Side-chain replacements in a nanobody against cysteine dioxygenase

Target, cysteine dioxygenase from Hyphomicrobiales: MTTSQTAGEILPFQELSRVTRTLADSYLAHARATLDAIIARPELIERVQLERNGEGYARTLLFGDSRMSAYAILWPPGARTSIHDHHCSCCFGVFSGVISELRFRPIGSRQVVLESIARRERGFVAAMLPSGPNIHQMANEGTEDAVSVHIYGFDHTMHASSIHHEYEVVSQ

Starting nanobody (VHH): QVQLVESGGGLVQAGGSLRLSCAASGSLSGILYMGWYRQAPGKQRELVAAILNNGNIQYADSVKGRFTLSRDNAKNTVYLQMNSLKPEDTAVYYCNVELSTSYWGQGTQVTVSS

This is the structural model for those sequences.
């Protein structure tokens, strides 16, 4: 239900907005199912020669078209992203190893505080739109390589990454 | 540049208790969290307990109710009180401070005999 209870005339965009939510929900459900299927069939990723970037994380393109991109990401021990949010849908699944997902709450312009640390193991799947609080950092805080598979709602020839804004932790 | 000085650890029978401490010094501005990880032979290092920069404390499910993390802000020291210890708690315990990078203590062995 919309929160708009405006007097007089309601502009006709609310119906279209509801339709876009239905489409987004369907997409997220299918993305989640796709990640589950990939995790259930390890040969699909094991056949891919994964890129490496020294001690940093590295992305290997698995598929891309004008609407979406899918990557396998290799995380050596100590690898981490910036603290960021996304300009597009972001769905991921942990294929092997353990990845820490740090989630943040905004407290000012590009400033955050840490809300939680989640241990994401093989089989974990998340699917999200860029709406609402979705500021996170992913990191391999363990001692062995980790691999995850990510599905983004962007054309990889038009965008370098899913990152929208980067954030800083407030000094105490 | 963060320096970590760990103490505690040792050998204890199942059901017993130990208290670990870790004093942090140096450039502590911008800490994401302070706490403890542990690593048993042949396993990945795992988070045990952390005090987050929002003030909340988070525990691994396997230690909830048995371990208590606390902090003495005046000394920048965190303590891990480990009660009702089980053989499964046997590991090297590492003090950890997270900023833009990870800082680790040298580790202290905790061995829980049956």
């Amino acid at each position: 239900m919309t929160t708009s209870q405006t007097a007089g005339e309601i502009l006709p965009f609310q119906e279209l907005s509801r339709v876009t939510r239905t489409l987004a929900d369907s997409y997220l459900a299918h993305a989640r199912a796709t990640l589950d299927a990939i995790i259930a069939r390890p040969e699909l990723i094991e056949r891919v020669q994964l890129e490496r970037n020294g001690e940093g994380y590295a992305r290997t393109l698995l598929f891309g078209d004008s609407r979406m991109s899918a990557y396998a990401i290799l995380w050596p021990p100590g690898a981490r992203t910036s603290i960021h949010d996304h300009h597009c849908s972001c769905c991921f699944g942990v294929f092997s190893g353990v990845i820490s997902e740090l989630r943040f709450r905004p407290i000012g312009s590009r400033q955050v505080v840490l809300e939680s640390i989640a241990r994401r193991e093989r089989g974990f799947v998340a699917a999200m739109l860029p709406s609402g609080p979705n500021i996170h950092q992913m990191a391999n805080e363990g001692t062995e390589d980790a691999v995850s598979v990510h599905i983004y709602g962007f054309d990889h020839t038009m965008h370098a990454s899913s990152i929208h804004h980067e954030y800083e932790v407030v000094s105490q | 540049q963060v320096q970590l000085v760990e103490s505690g650890g040792g050998l204890v029978q199942a059901g017993g208790s130990l208290r670990l401490s870790c004093a942090a010094s140096g450039s502590l501005s911008g800490i994401l969290y302070m706490g403890w990880y542990r690593q048993a032979p042949g396993k990945q290092r795992e988070l045990v307990a952390a005090i987050l920069n929002n003030g909340n404390i988070q525990y691994a499910d396997s230690v909830k109710g048995r371990f208590t993390l606390s902090r003495d802000n005046a000394k920048n020291t965190v303590y891990l009180q480990m009660n009702s210890l089980k053989p499964e708690d046997t590991a090297v315990y590492y003090c950890n401070v997270e900023l833009s990078t990870s800082y680790w203590g040298q580790g202290t062995q905790v061995t829980v005999s049956s």

The site spanned several target strands and their neighbouring loops. The nanobody's CDR2 lay along target Val113 to Ile117, CDR1 reached the hydrophobic Phe104 and Val169, CDR3 faced Arg80, and framework residues met the loop carrying Glu141 and Glu144. Numbering is sequential along each chain and follows no antibody scheme. All structures and effects on binding were computed, not measured. Each design was compared with the working design, the best up to that point.

N54H, in CDR2, ranked far lower than the starting nanobody. Asn54 had rested against target Val113 and Leu114, hydrogen bonding to the Leu114 backbone and to Glu115. With histidine, the nanobody could not be placed reliably, perhaps because the ring could not reproduce the small amide's bonding geometry.

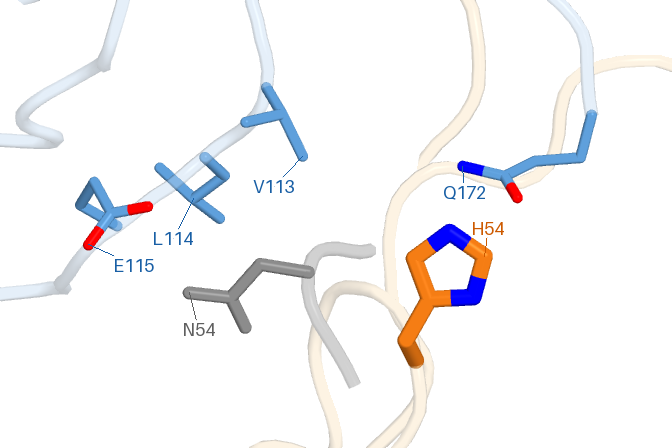
N54H laid onto the earlier pose, with the old side chain gray, the new one orange, and target Val113, Leu114, Glu115 and Gln172 blue. These views use one predicted model apiece and draw its polar contacts as dashes; the discussion ignores those that don't recur across predictions.

L32F, in CDR1, was predicted to be very harmful. Leu32 had nestled against target Phe104 and Val169, and the replacement left no trustworthy model of the complex. Phenylalanine is also hydrophobic, so its larger, rigid shape was the likelier problem.

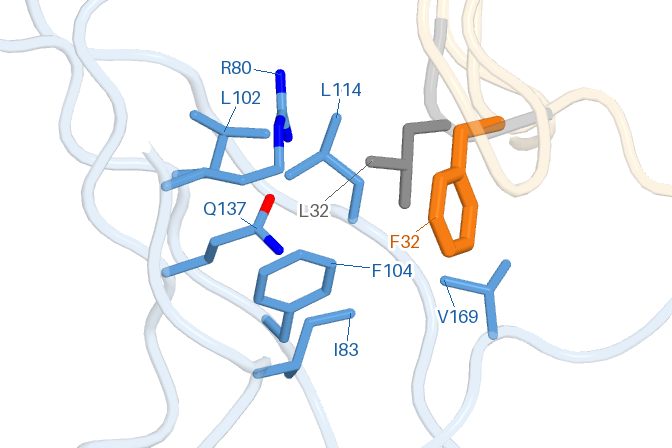
L32F on the earlier pose, among target residues including Leu102, Phe104 and Val169.

The predicted effect of S100Y, in CDR3, was strongly negative. The nanobody's Ser100 had only grazed target Arg80, yet tyrosine left the binding arrangement uncertain. So faint a contact did not explain this, though the loop may have lacked room for a ring.

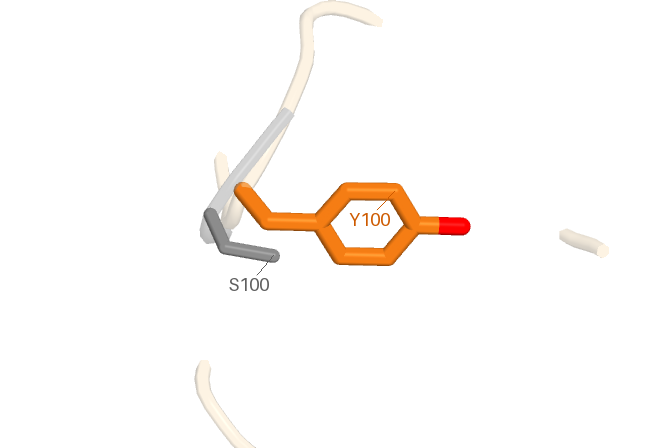
S100Y, with no target residue near enough to draw.

L32I and N54F together ranked far lower. Isoleucine moved the branch point of the side chain facing target Phe104 and Val169, while phenylalanine removed the amide that had bonded to the target's Leu114 backbone. No dependable complex emerged, and either replacement could have been responsible.

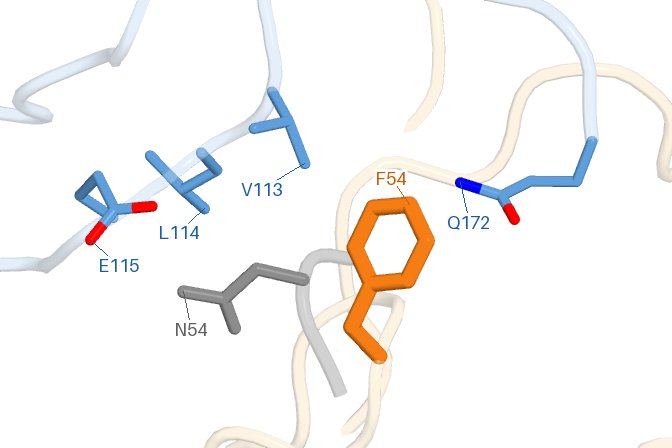
N54F on the earlier pose, beside target Val113, Leu114, Glu115 and Gln172.

I31L, in CDR1, was predicted to be helpful and entered the working design. Both side chains merely brushed target Val169. Elsewhere, nanobody Ser102 gained a hydrogen bond to target Glu141 as nanobody Tyr33 and Tyr37 lost theirs, and Asn54 lost its bond to target Glu115. The benefit may have come indirectly, through a shift in how the nanobody sat.

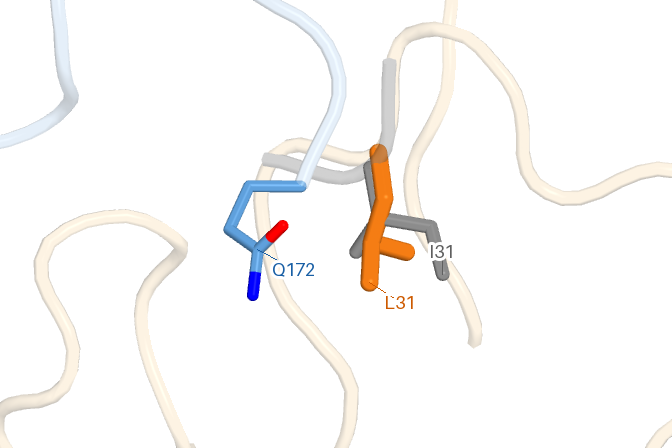
I31L with target Gln172.

M34R, in CDR1, ranked lower than this new working design. Neither side chain touched the target consistently, suggesting an indirect effect of the added charge. Nanobody Tyr33 and Tyr37 regained hydrogen bonds to target Glu141, but Tyr37's packing and Ser102's bond there were lost, as was the bond from framework Gln39 to target Thr143.

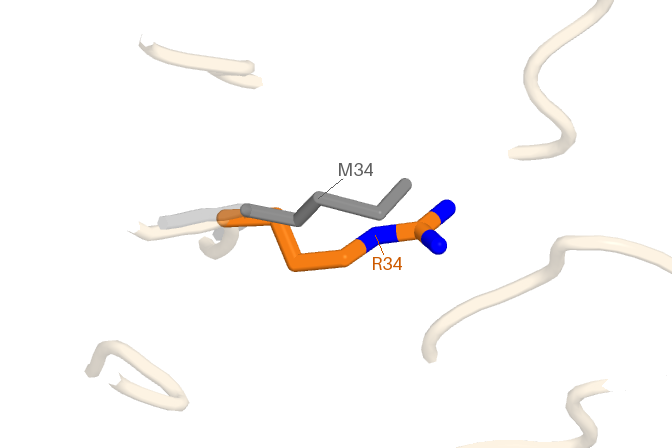
M34R, with no target residue in drawing range.

Pairing L99A with S100D in CDR3 was predicted to be very harmful. Leu99 had made no lasting contact, and Ser100 had barely reached target Arg80, yet the complex could no longer be modelled with confidence. Trimming a hydrophobic side chain while adding a charge may have disturbed the loop, but this design alone could not separate the two.

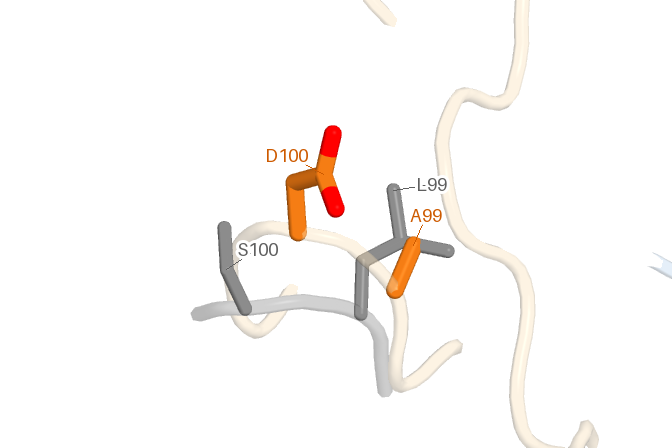
L99A and S100D on the earlier pose, with no target residue close enough to show.

N54H, now alongside Leu31, again ranked far lower and gave no reliable placement. In this working design Asn54 no longer bonded to target Glu115. That pointed to its fit against target Val113 and Leu114, including the backbone hydrogen bond, as what histidine probably disrupted.

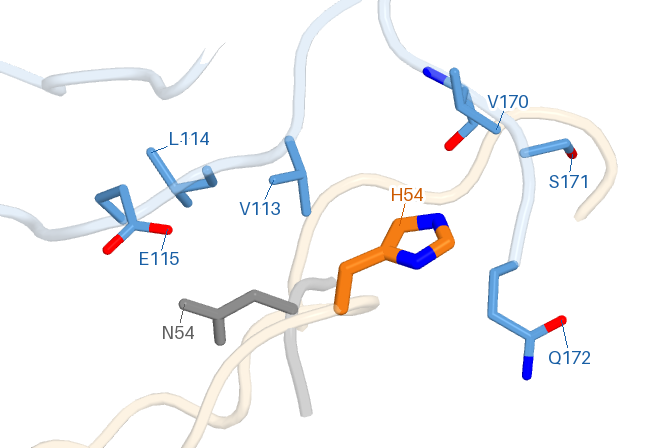
N54H on the earlier pose, with target Val113 to Glu115 and Val170 to Gln172.

S100D alone had a negative predicted effect. Aspartate, like serine, only skimmed target Arg80, and hydrogen bonding to target Glu141 passed from nanobody Ser102 back to Tyr33 and Tyr37. Another acid may have been unwelcome in a loop whose Glu98 already lay near Glu141. The drop was smaller than with L99A included, implying that Leu99 mattered, at least beside Asp100.

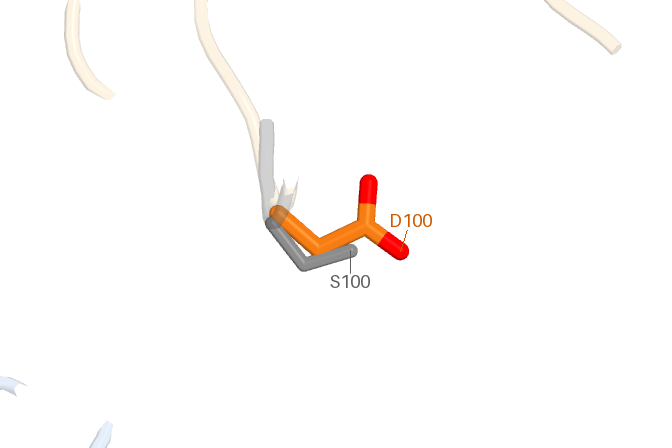
S100D, with no target residue near enough to draw.

N53S, in CDR2, ranked far lower. Asn53 had hydrogen bonded to the backbone of target Leu114, and with serine no convincing complex was found. Serine is polar too, but may have been too short to reach the strand.

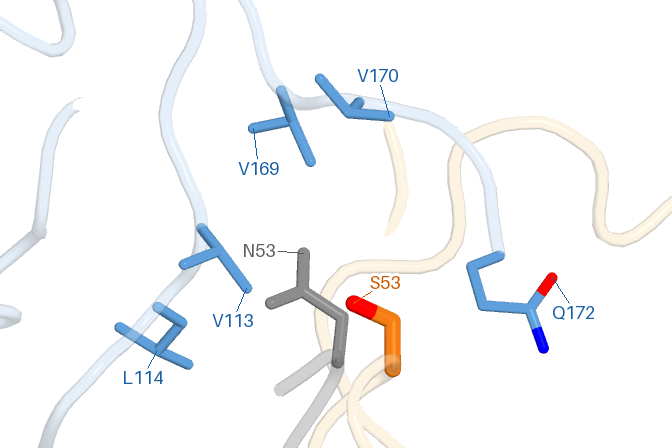
N53S on the earlier pose, with target residues including Val113, Leu114 and Gln172.

The reversion L31I, combined with T101R in CDR3, was predicted to be harmful. Position 31 still brushed target Val169, and arginine just reached target Arg80, where threonine had made no steady contact. Nanobody Tyr33 and Tyr37 regained bonds to target Glu141, but the framework lost Tyr37's packing there, Arg45's bond to the Glu141 backbone and Gln39's bond to target Thr143. Neither replacement could be blamed alone.

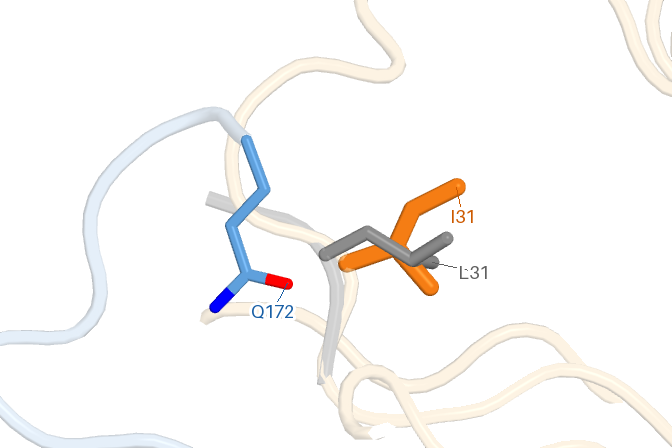
L31I with target Gln172.

For S100M, the predicted effect was strongly negative. Methionine touched target Arg80 no more than serine had. At target Glu141, nanobody Tyr33 and Tyr37 regained hydrogen bonds, while Tyr37's packing and the bonds from Arg45 and Ser102 disappeared. Taken with S100Y, this suggested that position 100 tolerated bulk poorly.

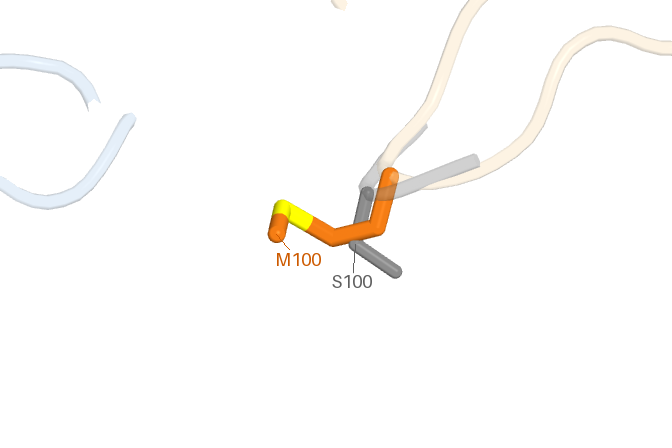
S100M, with no target residue in drawing range.

M34R with T101R ranked lower. Arg34 made no persistent contact, and Arg101 only grazed target Arg80. The changes around target Glu141 and Thr143 repeated those seen with M34R alone, and a new bond from nanobody Asn53 to the backbone of target Val170 evidently did not compensate.

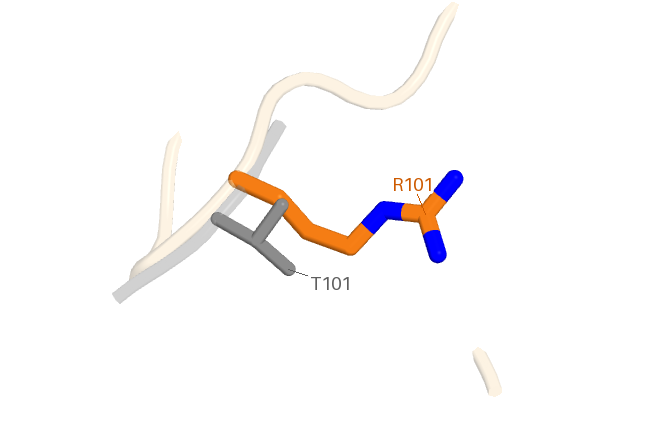
T101R, with no target residue close enough to show.

E98S with S100D ranked higher, and both CDR3 replacements joined the working design. Glu98 had formed a salt bridge with target Arg80 but also sat near the like-charged target Glu141. Ser98 touched both lightly, and Asp100 barely met Arg80. Nanobody Tyr33 regained its bond to Glu141, and framework Trp104 now packed against that residue. Because S100D alone had ranked lower, E98S accounted for the turnaround, plausibly because relieving the repulsion outweighed losing the salt bridge.

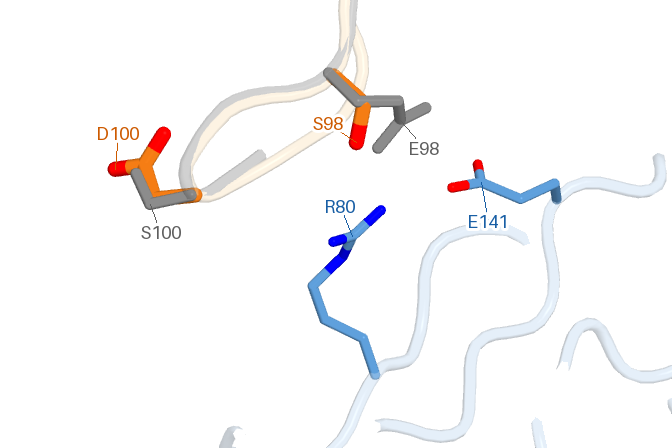
E98S and S100D with target Arg80 and Glu141.

L32D was predicted to be very harmful. It put a charge where leucine had lain against target Phe104 and Val169, and the nanobody no longer had a well-defined position. Burying a carboxylate on a hydrophobic patch is costly, so together with L32F this suggested a need for both nonpolar character and a particular shape.

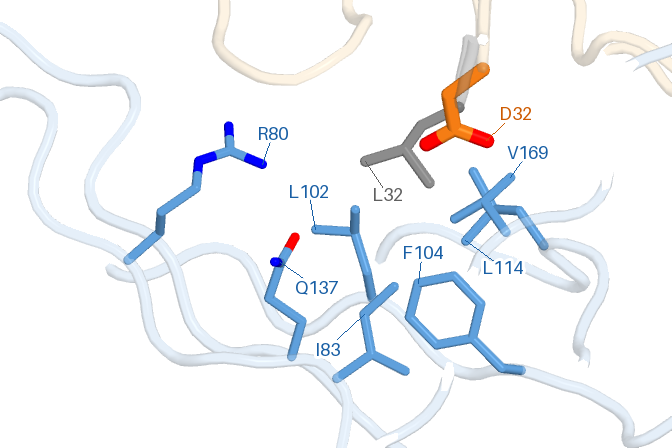
L32D on the earlier pose, among target residues including Leu102, Phe104 and Val169.

T101R alone had a positive predicted effect and was kept. Threonine and arginine both made only glancing contact with target Arg80, and nanobody Tyr33 lost its bond to target Glu141, so the contacts did not explain the gain. Earlier designs with Arg101 had carried a second replacement and lacked Ser98 and Asp100, and either difference might have hidden its benefit.

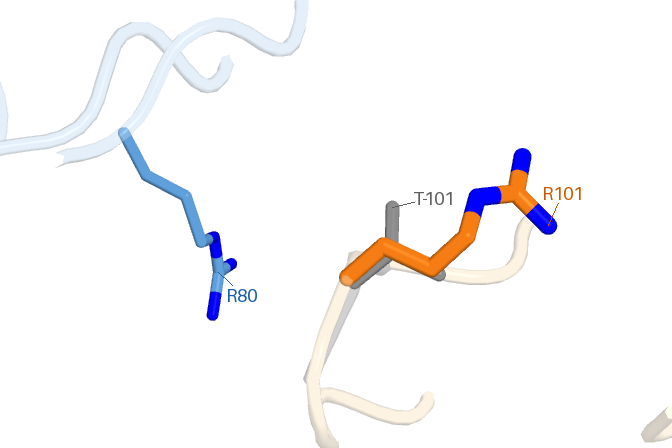
T101R with target Arg80.

The best design carried I31L, E98S, S100D and T101R. It ranked far higher than the start, with a confidently predicted interface in which nanobody Ser98, Ser102 and the Leu99 backbone hydrogen bonded to target Arg80.

Its sequence: QVQLVESGGGLVQAGGSLRLSCAASGSLSGLLYMGWYRQAPGKQRELVAAILNNGNIQYADSVKGRFTLSRDNAKNTVYLQMNSLKPEDTAVYYCNVSLDRSYWGQGTQVTVSS

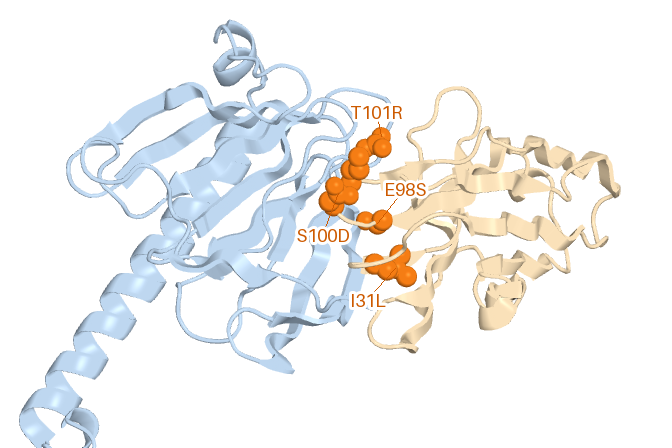
The whole final complex, with the target pale blue, the nanobody pale orange and side chains differing from the start as orange spheres.

Against this target, the predictions favored a binder with leucine at 32 on target Phe104 and Val169, and asparagines at 53 and 54 bonding to the target's Leu114 backbone. Nanobody Tyr33, Leu47, Leu52 and Gln58 covered the patch formed by target Leu114 and Ile117, while framework Tyr37, Gln39, Gln44, Arg45 and Trp104 held the target's Glu141 to Glu144 loop, though none of these was varied. Leucine was preferred at 31, and CDR3 did best with a small neutral residue at 98, Leu99 retained, a short side chain at 100 and, in that setting, arginine at 101. The predictions disfavored an aromatic or acidic residue at 32, arginine at 34, serine at 53, rings at 54, bulk at 100, and acids at both 98 and 100.